# Fitting a minibinder to a DA1-like protein

How does a small protein grip a surface that is both oily and charged? This site on Protein DA1-like, from Solanaceae, is largely helical and mixes leucine, methionine and tryptophan with arginine, glutamate and aspartate. A binder has to cover the nonpolar parts without stranding polar groups away from water or a partner.

The target sequence: MVFVSRIALGATLAHELMHAWMRVQGYPGLSLPIEEGLSQVMAHKWLEWQSFAGDDYMKGTSDKVQFLRNLKEFLKYGIEKRHSEAYGHGFREVKWAVERYGLRYTLEHIARTRKLPE

The starting minibinder, 70 residues long: QSSDDAAIRRFLDLMADDADEFLRTLRRRGLTRLARVYRRYRREGPSYKSIREIARGFLAAVLGEDDLRQ

Here is the predicted structure of the unmutated complex.
């Protein structure tokens, strides 16, 4: 239970950091699906970057490392398959744009137009 | 390569390196939800390396570094 909350907190932190970025950069007025979708993409990318190797997770505990890797995939799957308009559909639309155009281009396009690139 | 890029790097360096100053910055900017989640993460989350991983990943994503070329 504690490890589940710790990894989920990391994804939540990445999510909230994206919201803060948008406020600092002065991007008010984004639609809820775009704003939450971007934030979920960051949580998802943070989860993808977790290796759970080395000193961070008490090296040599293979069952614990494998549990954390499985938890990572479970949390990623939860983001990918969420049903809500903002957190689910918004995530999938933003992720698709990021896969097609890259994250930097997608962010710049959204900042300029308030819309996803076509 | 704008001053905005330098500002975001400095912001993320605080997140990784100076928790007290980062929290003061978040409160001054009214980012109370982020401050609450960050404080809980520092107390309950994985070690310091995970904080740096979050900072590095976010920086790469918003500044167009290697992870954006997938």

None of these binders has been made or assayed, so every structure and binding outcome is a prediction. Each trial mutates the parent sequence, meaning the best design so far. The first parent is the starting design, which has no reliable predicted position on the target.

## Trial 1: I8F and Y38L

With I8F in the binder's first helix and Y38L in its third, predicted affinity is lower. One mutation adds an aromatic ring and the other removes one, but neither design docks convincingly, so contacts cannot explain the loss.

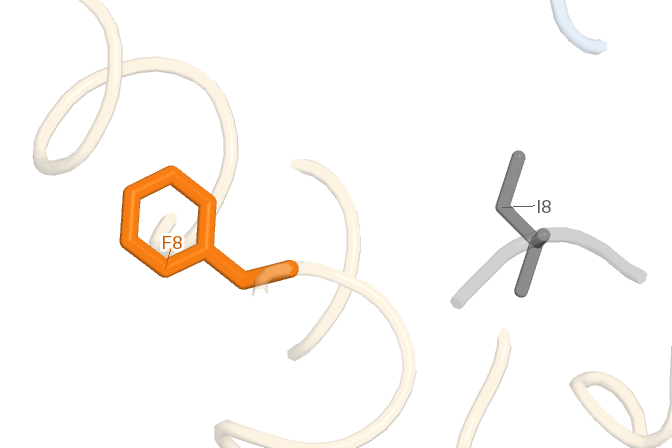
I8F, with the old binder overlaid on the new pose, the old side chain gray and the new orange; target residues, blue in close-ups, are too distant to appear. Each close-up shows one of several predicted models, with close polar atoms joined by dashes; only those that persist from model to model count as bonds in the text.

## Trial 2: F58T

F58T, in helix 4, is expected to give a weaker binder. A large hydrophobic ring becomes a small polar side chain less suited to helices. Either change might matter, though the binding mode remains unresolved.

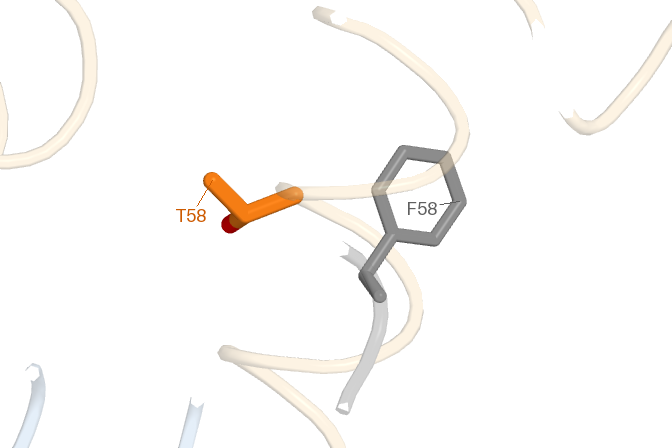
F58T, with the old binder overlaid on the new pose and no target residue in range.

## Trial 3: K49R, I54L and V62Y

Together, K49R, I54L and V62Y lower predicted affinity. All lie in helix 4, where the first two are conservative and the last adds bulk. Without a trustworthy pose, the cause stays open.

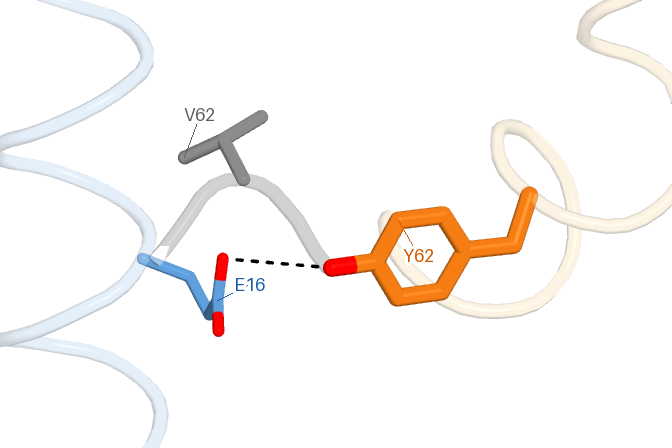
V62Y near target E16, with the old binder overlaid on the new pose.

## Trial 4: V37W and L68I

Pairing V37W in helix 3 with L68I in the binder's tail is expected to weaken binding. Tryptophan offers much more hydrophobic surface than valine, yet no dependable interface emerges.

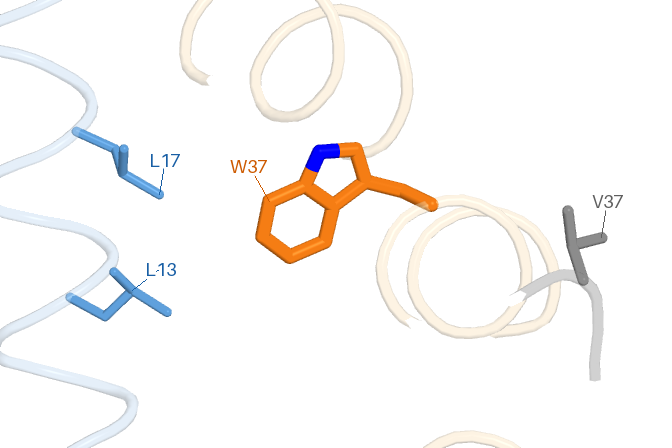
V37W near target L13 and L17, with the old binder overlaid on the new pose.

## Trial 5: I54L and L68A

For I54L with L68A, predicted affinity is lower. The mutations move a side-chain branch in helix 4 and trim a leucine in the tail. Docking is too uncertain to say which matters.

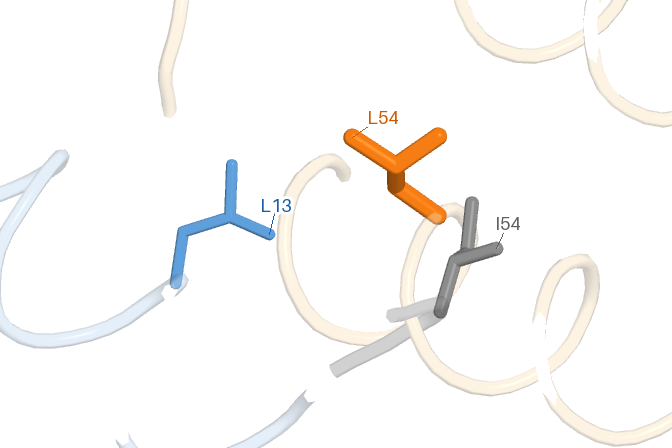
I54L near target L13, with the old binder overlaid on the new pose.

## Trial 6: E44D

E44D leaves predicted affinity about the same. The side chain at the end of helix 3 shortens but keeps its negative charge, and the pose stays uncertain. The starting design is still the parent sequence.

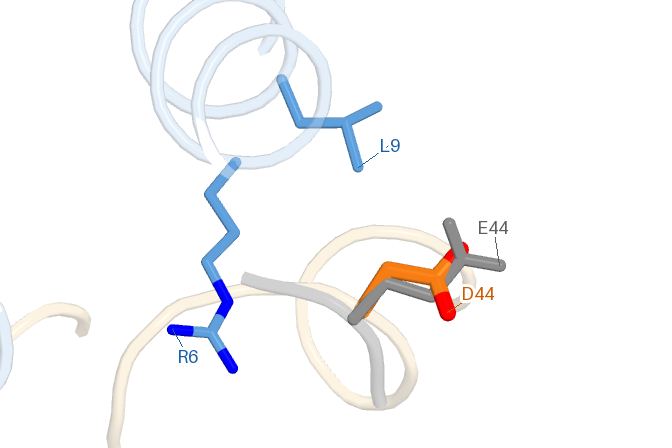
E44D beside target R6 and L9.

## Trial 7: E44A and G57Y

With E44A and G57Y, predicted affinity is far higher, and both enter the parent sequence. The binder now takes a defined position: its A44 rests against target R6, while its Y57, in helix 4, meets target K45, W46 and W49.

Alanine may allow a closer approach than either acidic residue. Replacing glycine may steady helix 4 and supplies a side chain to reach the target's tryptophans. Neither mutation can take the credit alone.

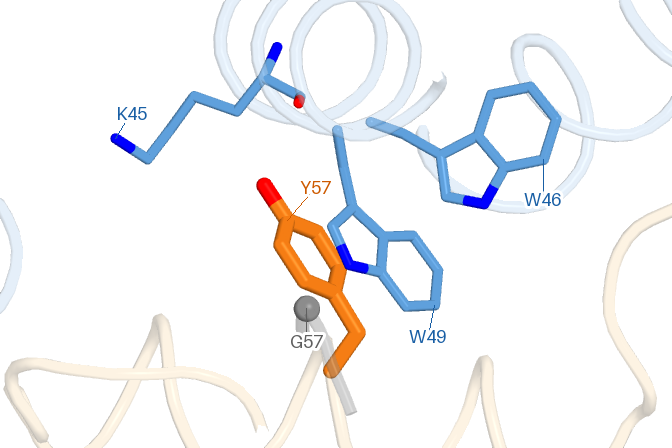
G57Y beside target K45, W46 and W49.

## Trial 8: Y57Q

Y57Q is expected to make a stronger binder and is carried forward. Glutamine gives up the tyrosine's contact with target K45, stays against W49 and forms a hydrogen bond to W46. Binder Y48 also reaches target Q50, and binder A61 gains a contact with target W49 as binder K49 loses one.

A ring is evidently unnecessary here, and a slimmer hydrogen-bonding group may fit the tryptophans better.

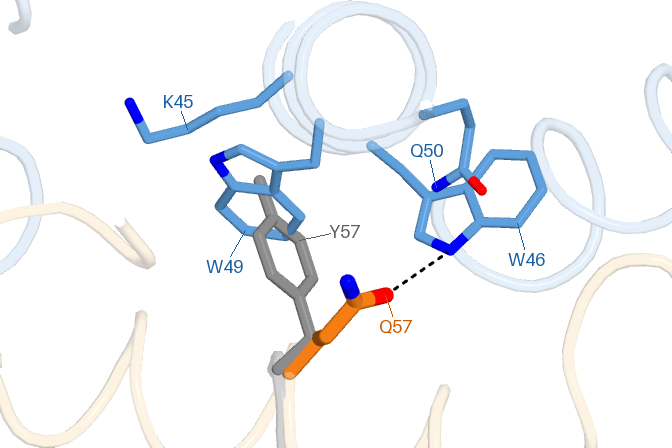
Y57Q among target K45, W46, W49 and Q50.

## Trial 9: L34M and A61R

Predicted affinity is far lower with L34M and A61R, so the parent sequence stands. In the parent, L34 in helix 3 lies against target E16 and L17, and A61 in helix 4 against target W49. The mutant no longer docks reliably. Methionine may fit less snugly, or a long, charged arginine may crowd the alanine's place.

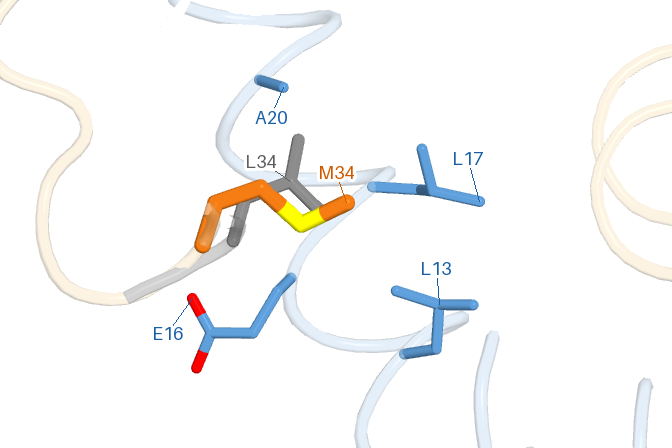
L34M beside target L13, E16, L17 and A20.

## Trial 10: Y41R

Y41R alone is expected to make a much weaker binder and is dropped. The tyrosine, in helix 3, spans target R6, L9, G10 and L13 and hydrogen-bonds to R6. Arginine retains only L9. Binder A44 and G45 also lose contacts with target R6, and binder D5 loses its salt bridge to target R104.

The broad ring probably covers this patch better than a flexible chain, whose positive charge may also repel target R6.

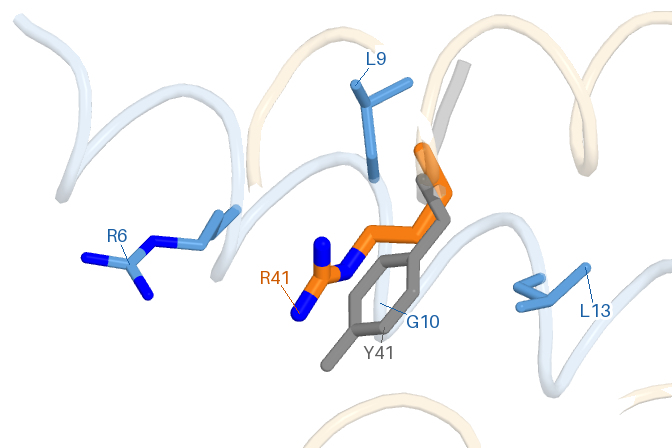
Y41R beside target R6, L9, G10 and L13.

## Trial 11: L31R and A44L

L31R and A44L send predicted affinity far lower, and neither is kept. Binder loop residue 31 trades packing against target A20 and R23 for a salt bridge to E16 and contact with H19. Binder L44 keeps the backbone hydrogen bond to target R6 and adds S5 and L9, but binder Y41 loses its hydrogen bonds to R6.

New contacts need not mean a better fit: these may come at the expense of more valuable ones.

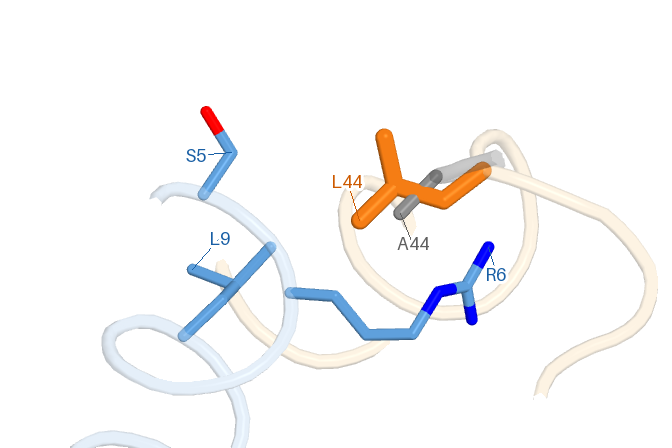
A44L beside target S5, R6 and L9.

## Trial 12: Y48P and D66M

Predicted affinity is higher with Y48P and D66M, and both join the parent sequence. Neither new residue holds a persistent target contact at this stage, and the tyrosine's contact with target Q50 disappears.

Elsewhere, binder V37 meets target E16 and binder S50 hydrogen-bonds to target D56, while binder D4, F11 and Y41 give up interactions. Proline near the start of helix 4 may favor a useful backbone shape, but removing the tail's negative charge could also contribute.

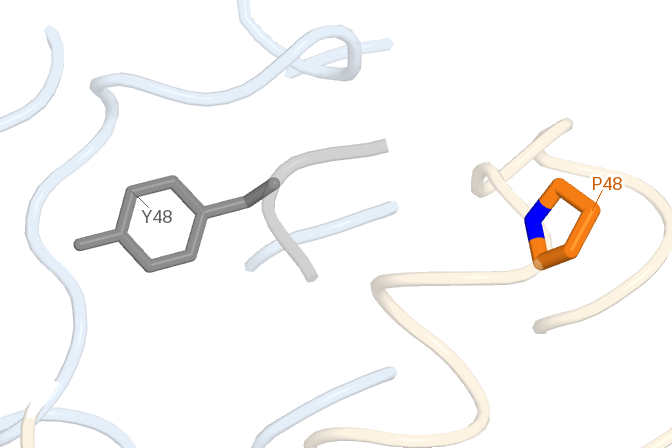
Y48P, with the old binder overlaid on the new pose and no target residue near enough to draw.

## Trial 13: R29M, S47L and L68E

The design carrying R29M, S47L and L68E is expected to be a far weaker binder and is set aside. The pose shifts. In helix 2, residue 29 goes from grazing target V24 to contacting R23, with a backbone hydrogen bond. Tail residue 68 loses its faint touch on target W49.

Binder S47, in a loop, hydrogen-bonds to target D56, whereas leucine merely brushes target R6. Binder S50 also lets go of D56. Losing this polar cluster is a plausible cause, though the trial does not isolate it.

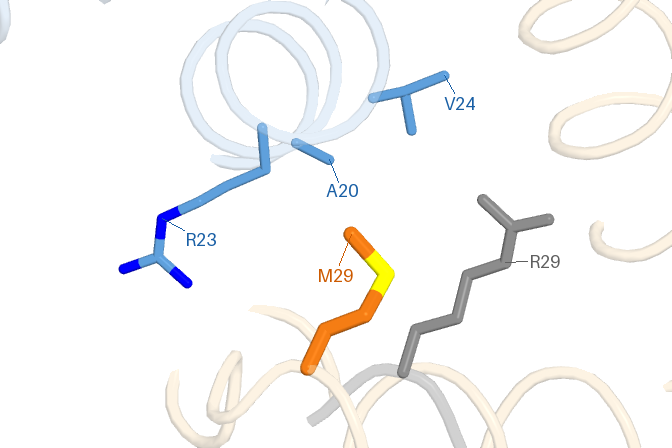
R29M beside target A20, R23 and V24.

## Trial 14: A44E and F58V

A44E with F58V gives much lower predicted affinity, leaving the parent sequence unchanged. Glutamate hydrogen-bonds to target S5 but forfeits alanine's hold on R6, and binder G45 loses its backbone bond there too.

Binder F58 sits among target L17, M18, W21 and M42. Valine picks up target A14 but no longer reaches M18 or W21. An underfilled pocket and a disturbed helix end could both contribute.

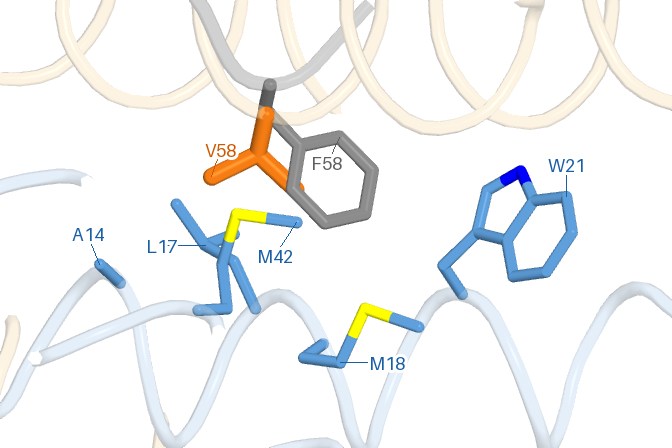
F58V among target A14, L17, M18, W21 and M42.

## Trial 15: R33K, R40N and I54H

R33K, R40N and I54H are expected to yield a stronger binder, which becomes the parent sequence. In binder helix 3, K33 preserves the salt bridge to target E16, and N40 preserves contact with target L9.

Binder H54 retains isoleucine's contacts with target G10, L13 and W46, adds A14, and hydrogen-bonds to both W46 and the G10 backbone. That makes histidine a tempting explanation, but three mutations arrive together, and the binder's tail also gains contacts with target E99, R100 and L103.

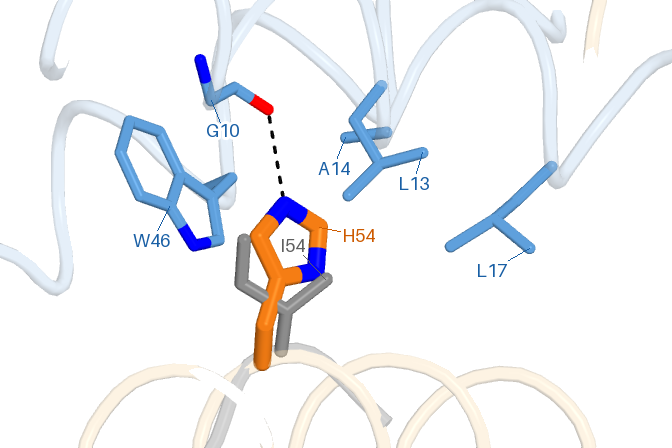
I54H among target G10, L13, A14, L17 and W46.

## Trial 16: F58Y and L68M

With F58Y and L68M, predicted affinity is lower, and both are discarded. Tyrosine gains target A14 and a hydrogen bond to the M18 backbone but loses W21. Its hydroxyl may sit awkwardly in this oily pocket. The tail could matter as well: methionine loses leucine's contacts with target V98 and L103, and binder R69 releases target E99 and R100.

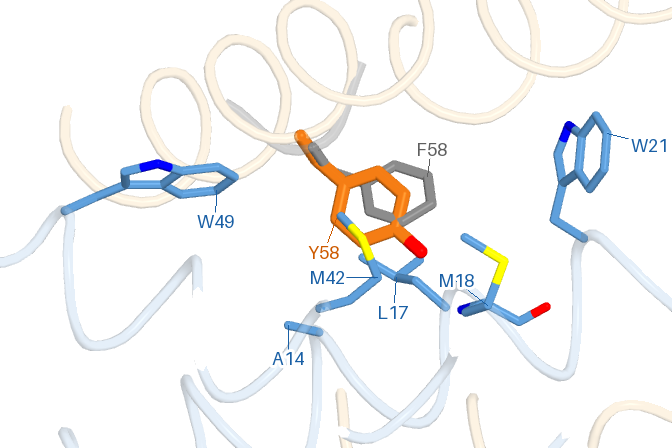
F58Y among target A14, L17, M18, W21, M42 and W49.

## Trial 17: L34Y, P46D and H54W

Combining L34Y, P46D and H54W is expected to give a far weaker binder, and none is retained. In the parent, L34 touches target E16 and L17, loop residue P46 touches target R6, and H54 bridges target G10 and W46. The mutant cannot be placed with confidence. The larger rings may not fit, or replacing proline may loosen the loop.

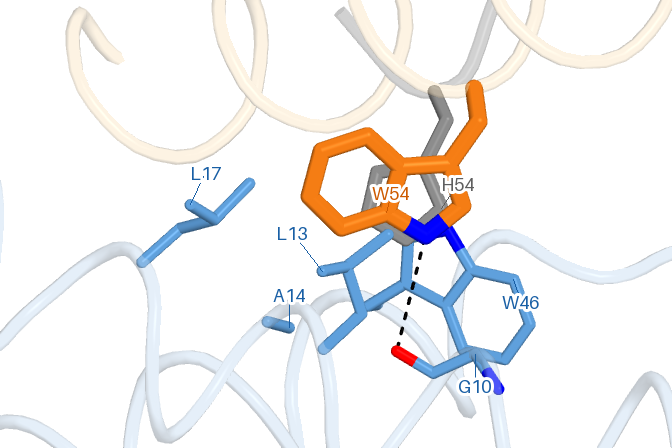
H54W among target G10, L13, A14, L17 and W46.

## The resulting design

The best design comes from trial 15 and carries R33K, R40N, E44A, Y48P, I54H, G57Q and D66M. Its interface is confidently modelled, and its predicted affinity is far higher than the starting design's.

Its sequence: QSSDDAAIRRFLDLMADDADEFLRTLRRRGLTKLARVYRNYRRAGPSPKSIREHARQFLAAVLGEMDLRQ

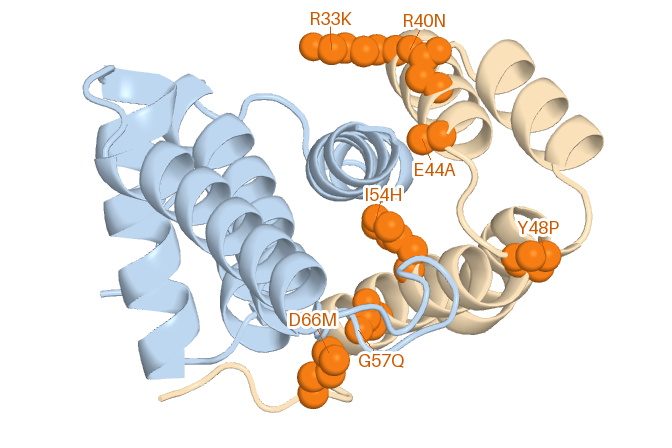
The final complex, with the target pale blue, the binder pale orange and side chains that differ from the start as orange spheres.

## What this target wants

The predictions favor a close-fitting, mostly hydrophobic face on binder helices 3 and 4. Binder Y41 covers target L9, G10 and L13, while binder F58 fills the pocket formed by target L17, M18, W21 and M42. Both are supported by single mutations, although F58T predates a defined pose. Binder L31, L34, V37, A61 and V62 extend this face, and L68 tethers the tail.

Among polar groups, the models favor binder H54 between target G10 and W46, glutamine over tyrosine at binder position 57, serines at 47 and 50 facing target D56, and a positive charge at 33 facing target E16. Compact binder residues at 44 to 46 lie close to target R6. Of these preferences, only the glutamine is isolated by a single mutation.

The predictions argue against arginine at binder position 41 and smaller or more polar residues at 58. Less certainly, because the mutations come in groups, they disfavor arginine at 31 or 61, large rings at 34 or 54, acidic or bulky residues at 44, and replacing S47 or L68.